User: How can a binder grip a site crowded with both acidic and basic side chains, where a charge that suits one neighbour may repel the next? The target is a CdiI immunity protein domain-containing protein from Streptosporangiales.

Target sequence: MHRPEKFWRTEPDAPFATLLRAVEAHCHPEAYDEAYEDLQSWARDADTEEMRVFKQELRAALRDPSQVPEGALSTAAQYGDGSDEKFLRRLWRDLYGDEPVDPEAG

Starting minibinder: PSKAEIRALIGILKTLLAILEKELKEQKKKNPDPQDKRTRKLERRIEILEELIDYLEKKAAMPVLGADEQDRIKEVMDFATTIARNVLLALAN

The two are predicted to dock like this:
Amino acid sequence: MHRPEKFWRTEPDAPFATLLRAVEAHCHPEAYDEAYEDLQSWARDADTEEMRVFKQELRAALRDPSQVPEGALSTAAQYGDGSDEKFLRRLWRDLYGDEPVDPEAG
Amino acid sequence: PSKAEIRALIGILKTLLAILEKELKEQKKKNPDPQDKRTRKLERRIEILEELIDYLEKKAAMPVLGADEQDRIKEVMDFATTIARNVLLALAN
Repeated sequence: MHRPEKFWRTEPDAPFATLLRAVEAHCHPEAYDEAYEDLQSWARDADTEEMRVFKQELRAALRDPSQVPEGALSTAAQYGDGSDEKFLRRLWRDLYGDEPVDPEAG
Repeated sequence: PSKAEIRALIGILKTLLAILEKELKEQKKKNPDPQDKRTRKLERRIEILEELIDYLEKKAAMPVLGADEQDRIKEVMDFATTIARNVLLALAN
């Protein structure tokens, strides 16, 4: 199986595509000045299917970062955190505060 | 989304692409360093727009768009709209 490197842009059914598109649009350092703040507002206030899928995919990525295709998050976000897991942990805290990633684990 | 909505978005993306390509050419004349931050930013935006335009043109050319296909296209169009907003905000600065 061979998938395009930046598959999330045009393959909405691919695993983690909703997460990766949002990260590329809002978390990349070359995005527009308010991009990260818009994502934070969207996470708090939007009541949409896309928002629900984004949150589900972020949870899944936090539960097991190895399921996200290697290099996809670093390509999409160009984060400086040091690892996918550190970036994802920071993103969750910035978007959802102290809400548990796994509601059952609380 | 209708094919008319898809084609309208394609038109917007192509207009932005043309502006960005002109800006890239001018920026490379000012600073030929391939690591120049503004050059890299323009190249990334151009790459994204080109991929989205190619995708949307293929979908607009399909004879029939079923409901599942329309849902998938809407997700890509929402992303394209966000990217277009990014480009417009950057050009305003």

Reply: It has to match charges locally while fitting against the nonpolar parts of those side chains. This 93-residue binder meets the target through helices 2 and 3. All structures and outcomes here come from computation, with no experimental measurement. Each mutant is built from, and compared with, the best design so far, called the reference.

User: How does the binder substitution L52→Y alter the interaction?

Reply: The predicted interaction is greatly diminished. L52, on helix 2, only grazes the target's R9, and with tyrosine the binder cannot be placed reliably. The ring may be too bulky, though there are no dependable contacts to show it.

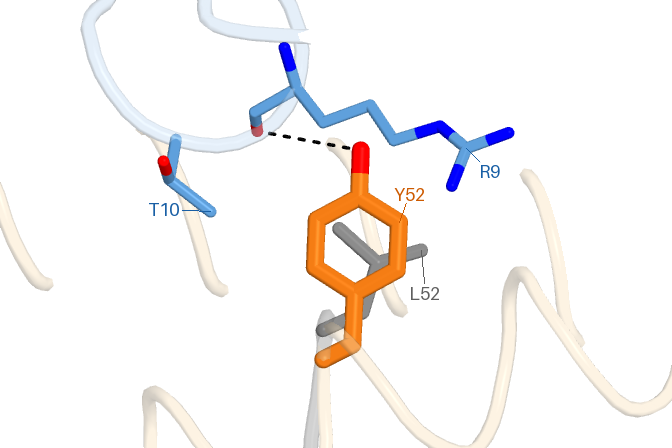
L52→Y near target R9 and T10, with the old side chain gray, the new one orange and target residues blue. The close-ups each come from a single predicted structure, whose polar contacts are dashed; the description keeps to bonds found in a majority of the models.

User: What is the expected effect of V76→I?

Reply: It is expected to diminish binding sharply. V76, on helix 3, rests against the target's T10 and P12, whereas the mutant has no trustworthy bound arrangement. Isoleucine adds just one methylene, which suggests a tight fit.

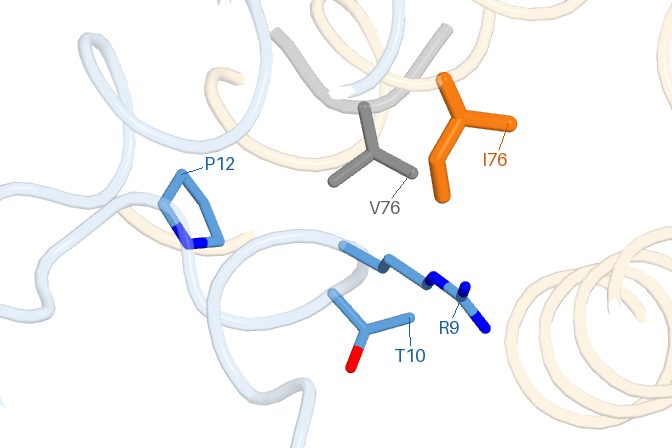
V76→I, with the mutant laid onto the reference pose, beside target R9, T10 and P12.

User: Is R44→F affinity-enhancing, affinity-reducing or neutral?

Reply: Strongly affinity-enhancing in the prediction, so it becomes the reference. On helix 2, arginine lies against the target's H28 and hydrogen-bonds to it and to the E24 backbone. Phenylalanine gives up those bonds and packs against target E24, H28 and E30. Despite its polarity, this patch appears to offer a good surface for a flat ring.

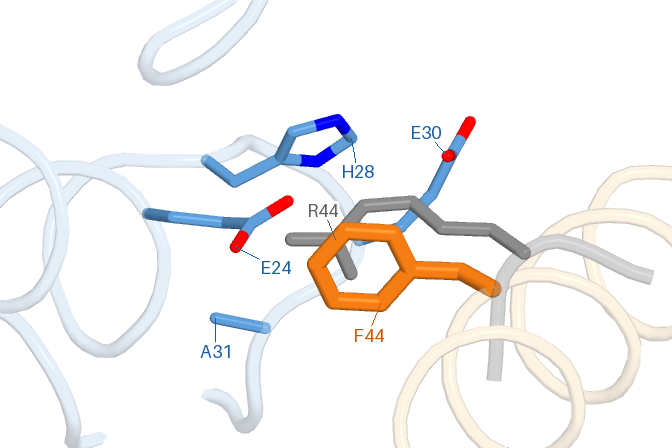
R44→F among target E24, H28, E30 and A31.

User: Briefly, R72→E and binding?

Reply: It is predicted to impair it severely. Either side chain reaches from helix 3 to the target's loop residues P12 and D13. Arginine forms a salt bridge with D13, while glutamate puts a negative charge beside it, probably turning attraction into repulsion.

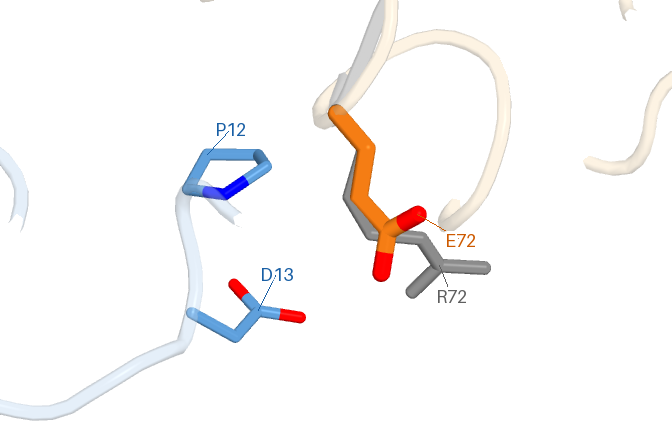
R72→E beside target P12 and D13.

User: What is the net effect of I48→A?

Reply: A large net loss in computed binding. I48, on helix 2, spans the target's R9 and E24, but alanine reaches only R9, and binder E51 stops packing there. A new contact between binder T82 and target A25 apparently cannot replace the missing bulk.

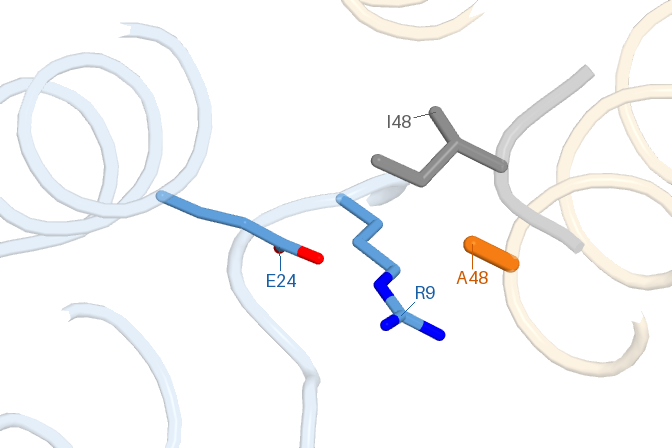
I48→A with target R9 and E24.

User: Does F44→L make this a weaker binder?

Reply: Yes, much weaker by prediction. Leucine keeps contact with the target's H28 and E30 but loses E24. Hydrophobicity alone seems insufficient without the ring's breadth.

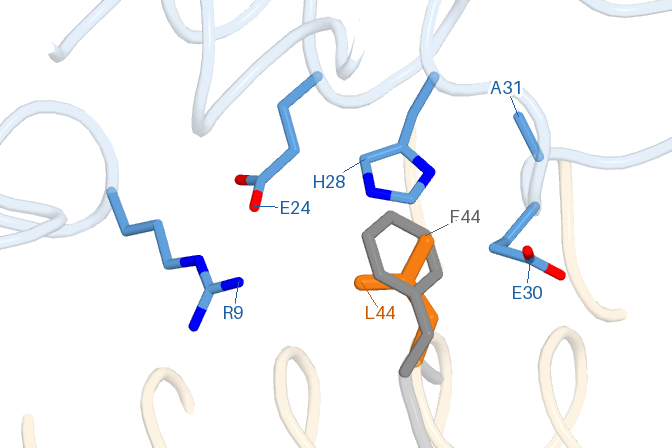
F44→L near target E24, H28, E30 and A31.

User: How does E47→D alter the interaction?

Reply: The modelled interaction is enhanced, and D47 joins F44 in the reference. Both acids bridge from helix 2 to the target's K6 and R9, and the mutant loses a hydrogen bond from binder N86 to the target's A25 backbone. A shorter side chain may cost less to hold still, but the contacts do not explain the gain.

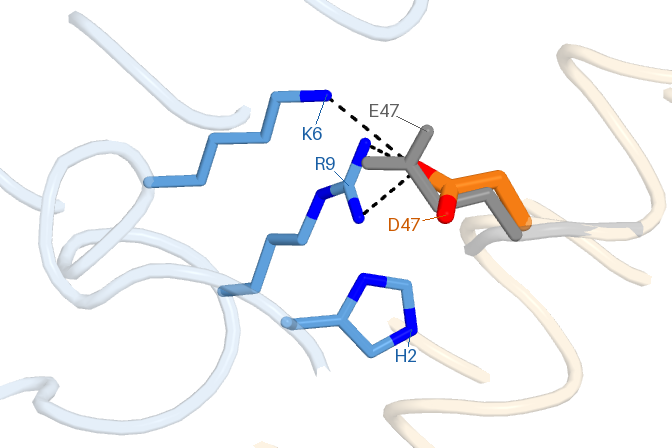
E47→D beside target H2, K6 and R9.

User: What should I expect from L52→F?

Reply: Expect greatly diminished binding. Leucine merely brushes the target's R9 and T10, while phenylalanine presses on R9. Elsewhere, binder I48 loses target E24, binder R85 loses its bridge to target D38, and binder E75 approaches the like-charged target D13. Together with the tyrosine result, this suggests that a ring here disturbs how the binder sits.

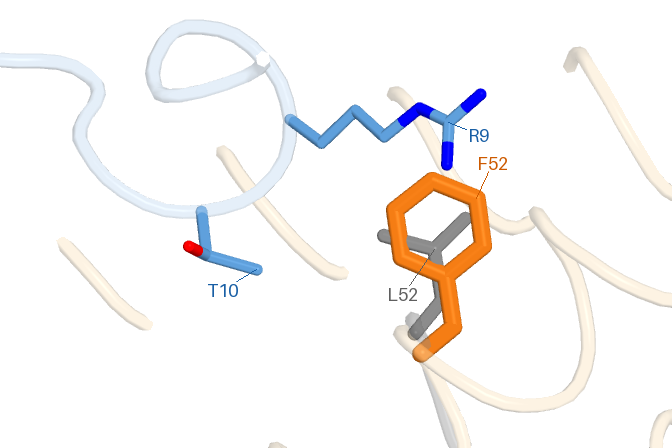
L52→F near target R9 and T10.

User: How would you classify E75→L?

Reply: About neutral for predicted affinity, so E75 stays. Leucine preserves this helix 3 position's contact with target P12 but cannot form the salt bridge to target R21. Binder N86 regains its bond to the target's A25 backbone, so the bridge may be either dispensable or compensated for.

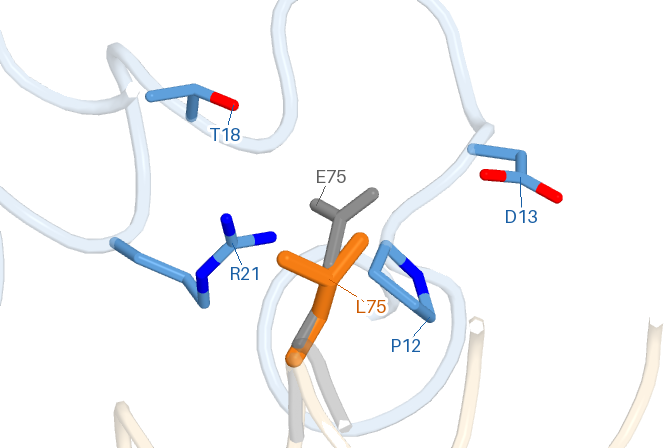
E75→L with target P12, D13, T18 and R21.

User: In short, what does R45→Y + E51→D do to binding?

Reply: It improves predicted binding, and both helix 2 substitutions enter the reference. R45 only skims the target's E30, A31 and Y32, whereas tyrosine lies against A31 and E34 and hydrogen-bonds to E34. D51 keeps the salt bridge to target R9 and packs there instead of on H2. Binder K41 also switches its bridge from target D33 to E34. This pair alone cannot show which substitution helps.

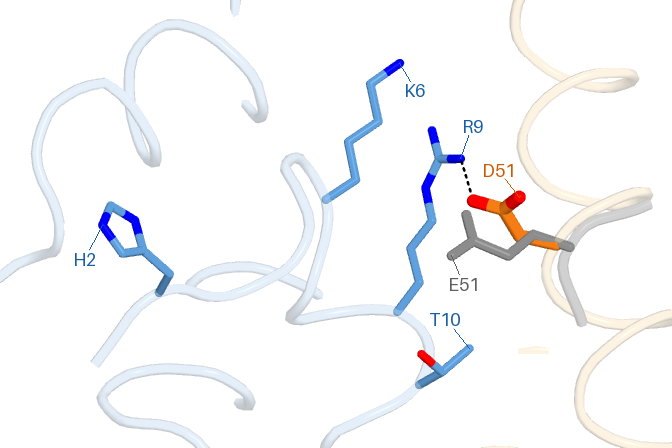
E51→D near target H2, K6, R9 and T10.

User: What is the net effect of F44→W + D51→S?

Reply: A net loss in modelled binding. Tryptophan keeps the ring's contacts and adds a hydrogen bond to target H28, while serine replaces the salt bridge to target R9 with a hydrogen bond. Binder K41 also loses its bonds to target E30 and E34. Removing the charge is a plausible cause, but the two effects are not separated.

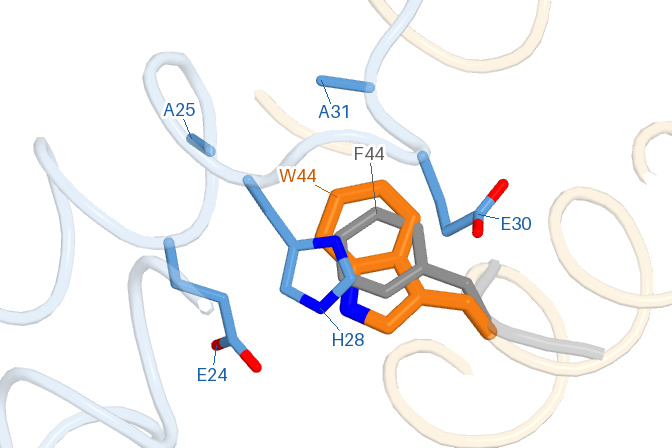
F44→W among target E24, H28, E30 and A31.

User: Does I48→R weaken the binder?

Reply: Yes, it is predicted to bind far more weakly. Arginine still touches the target's R9 and E24 and even forms a salt bridge with E24. However, it brings positive charge next to R9, and binder F44 loses its contact with E24. Those costs probably outweigh the bridge.

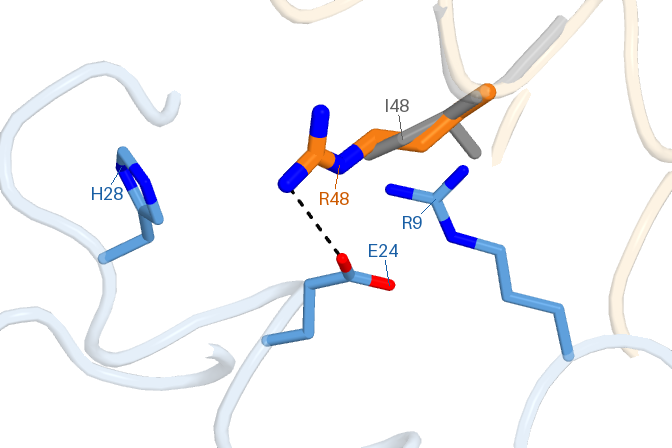
I48→R with target R9, E24 and H28.

User: How does D51→E change the interaction?

Reply: It leaves the computed interaction essentially unaltered, and D51 stays. Glutamate packs less against target R9 but keeps the salt bridge, so either acid seems to serve. Since this reversal costs little, Y45 probably accounts for the earlier paired gain, although its hydrogen bond to target E34 is absent here.

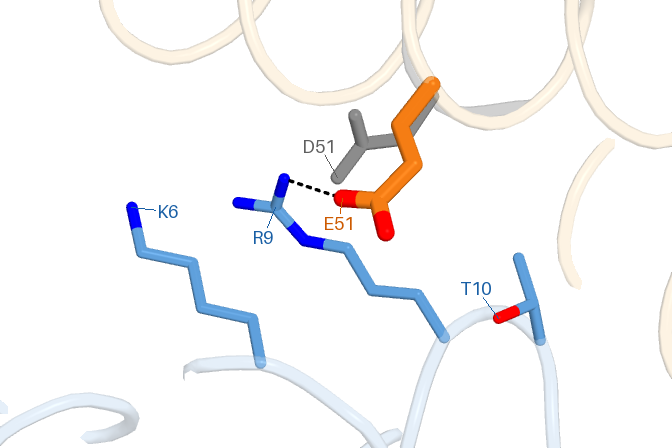
D51→E beside target K6, R9 and T10.

User: What effect is expected from A90→H?

Reply: No appreciable effect is expected, so A90 stays. Near the end of helix 3, alanine grazes target E34 and histidine grazes target Y32. Neither engages firmly, as suits a position at the rim.

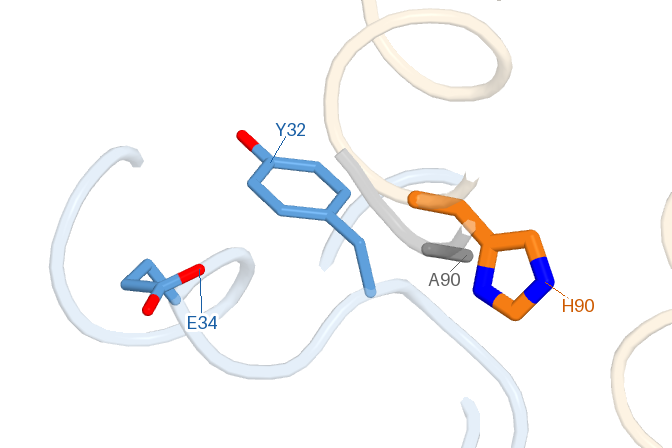
A90→H near target Y32 and E34.

User: Is A67→D + R85→K enhancing, reducing or neutral?

Reply: Roughly neutral in the prediction, and neither is kept. Both lie on helix 3, where position 67 makes no lasting target contact with either side chain. Lysine loses the salt bridge from binder R85 to target D38, suggesting that this bridge contributes little.

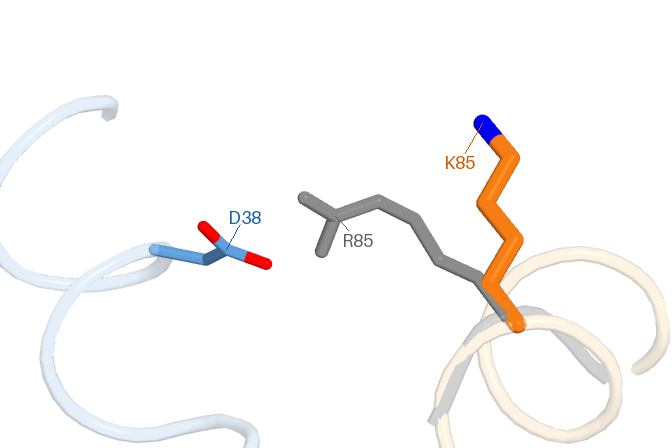
R85→K near target D38.

User: Briefly, K41→R + F44→W and binding?

Reply: Little predicted effect, so the reference stands. On helix 2, R41 trades lysine's bridge to target E34 for one to D33, adds a bond to the A31 backbone, and rests on E30 and Y32. W44 again hydrogen-bonds to target H28, but binder Y45 loses its hold on target A31 and E34. The gains and losses may cancel.

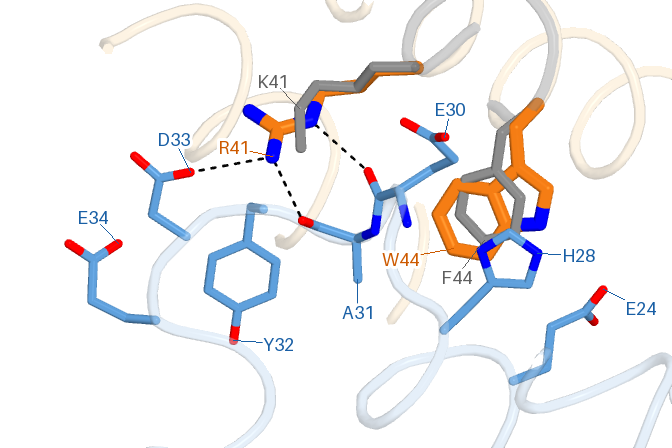
K41→R + F44→W with target E24, H28, E30, A31, Y32, D33 and E34.

User: What is the net result of F44→Y + N86→K?

Reply: A large net loss in predicted binding. Tyrosine hydrogen-bonds to the target's E24 backbone and still lies on H28 and E30, but no longer packs against E24 or A31. On helix 3, K86 exchanges asparagine's bond to the target's A25 backbone for contact with A25 and H26, including a hydrogen bond to H26. Either substitution, or both, could be responsible.

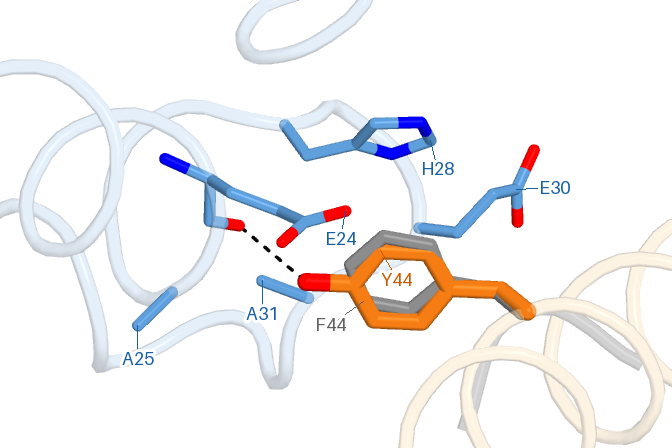
F44→Y among target E24, A25, H28, E30 and A31.

User: Does F79→Q make binding weaker?

Reply: No, computed binding is about unchanged, and F79 stays. Phenylalanine reaches from helix 3 to the target's R9 and R21, while glutamine touches only R21. This ring appears replaceable.

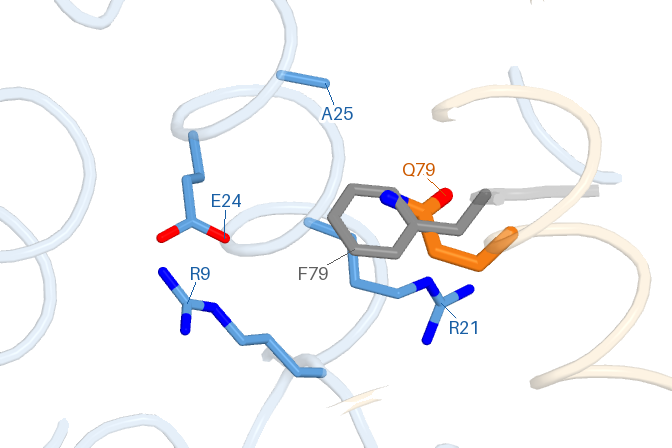
F79→Q near target R9, R21, E24 and A25.

User: Which design is best overall?

Reply: The one carrying R44→F + R45→Y + E47→D + E51→D. It is predicted to bind far better than the start, with a confidently modelled interface.

Its sequence: PSKAEIRALIGILKTLLAILEKELKEQKKKNPDPQDKRTRKLEFYIDILEDLIDYLEKKAAMPVLGADEQDRIKEVMDFATTIARNVLLALAN

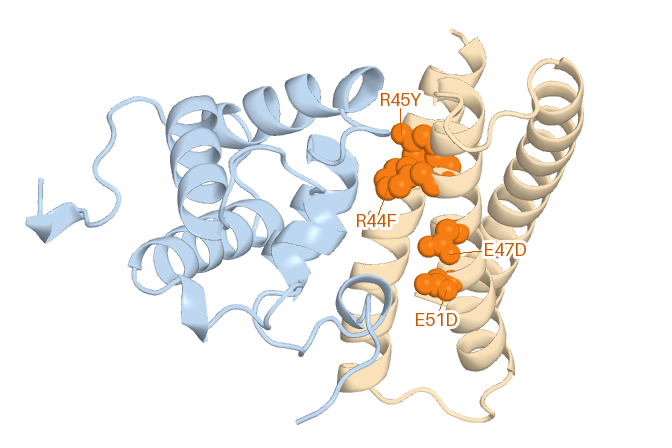
The whole complex, with the target pale blue, the binder pale orange and side chains that differ from the start as orange spheres.

User: What does this target want from a binder?

Reply: The predictions favor close nonpolar packing flanked by matched charges. On binder helix 2, that means phenylalanine at 44 against target E24, H28, E30 and A31, isoleucine at 48 spanning target R9 and E24, and probably tyrosine at 45. Acids suit the target's basic K6 and R9, with aspartate preferred at binder position 47 and either acid at 51. On helix 3, they favor valine at 76 against target T10 and P12, and arginine at 72 opposite target D13. Binder positions 67, 75, 79, 85 and 90 tolerate the substitutions tried.

They disfavor aromatic rings at binder position 52, isoleucine at 76, arginine or leucine at 44, and alanine at 48. They also argue against a positive charge at 48, beside the target's R9, and a negative one at 72, beside its D13.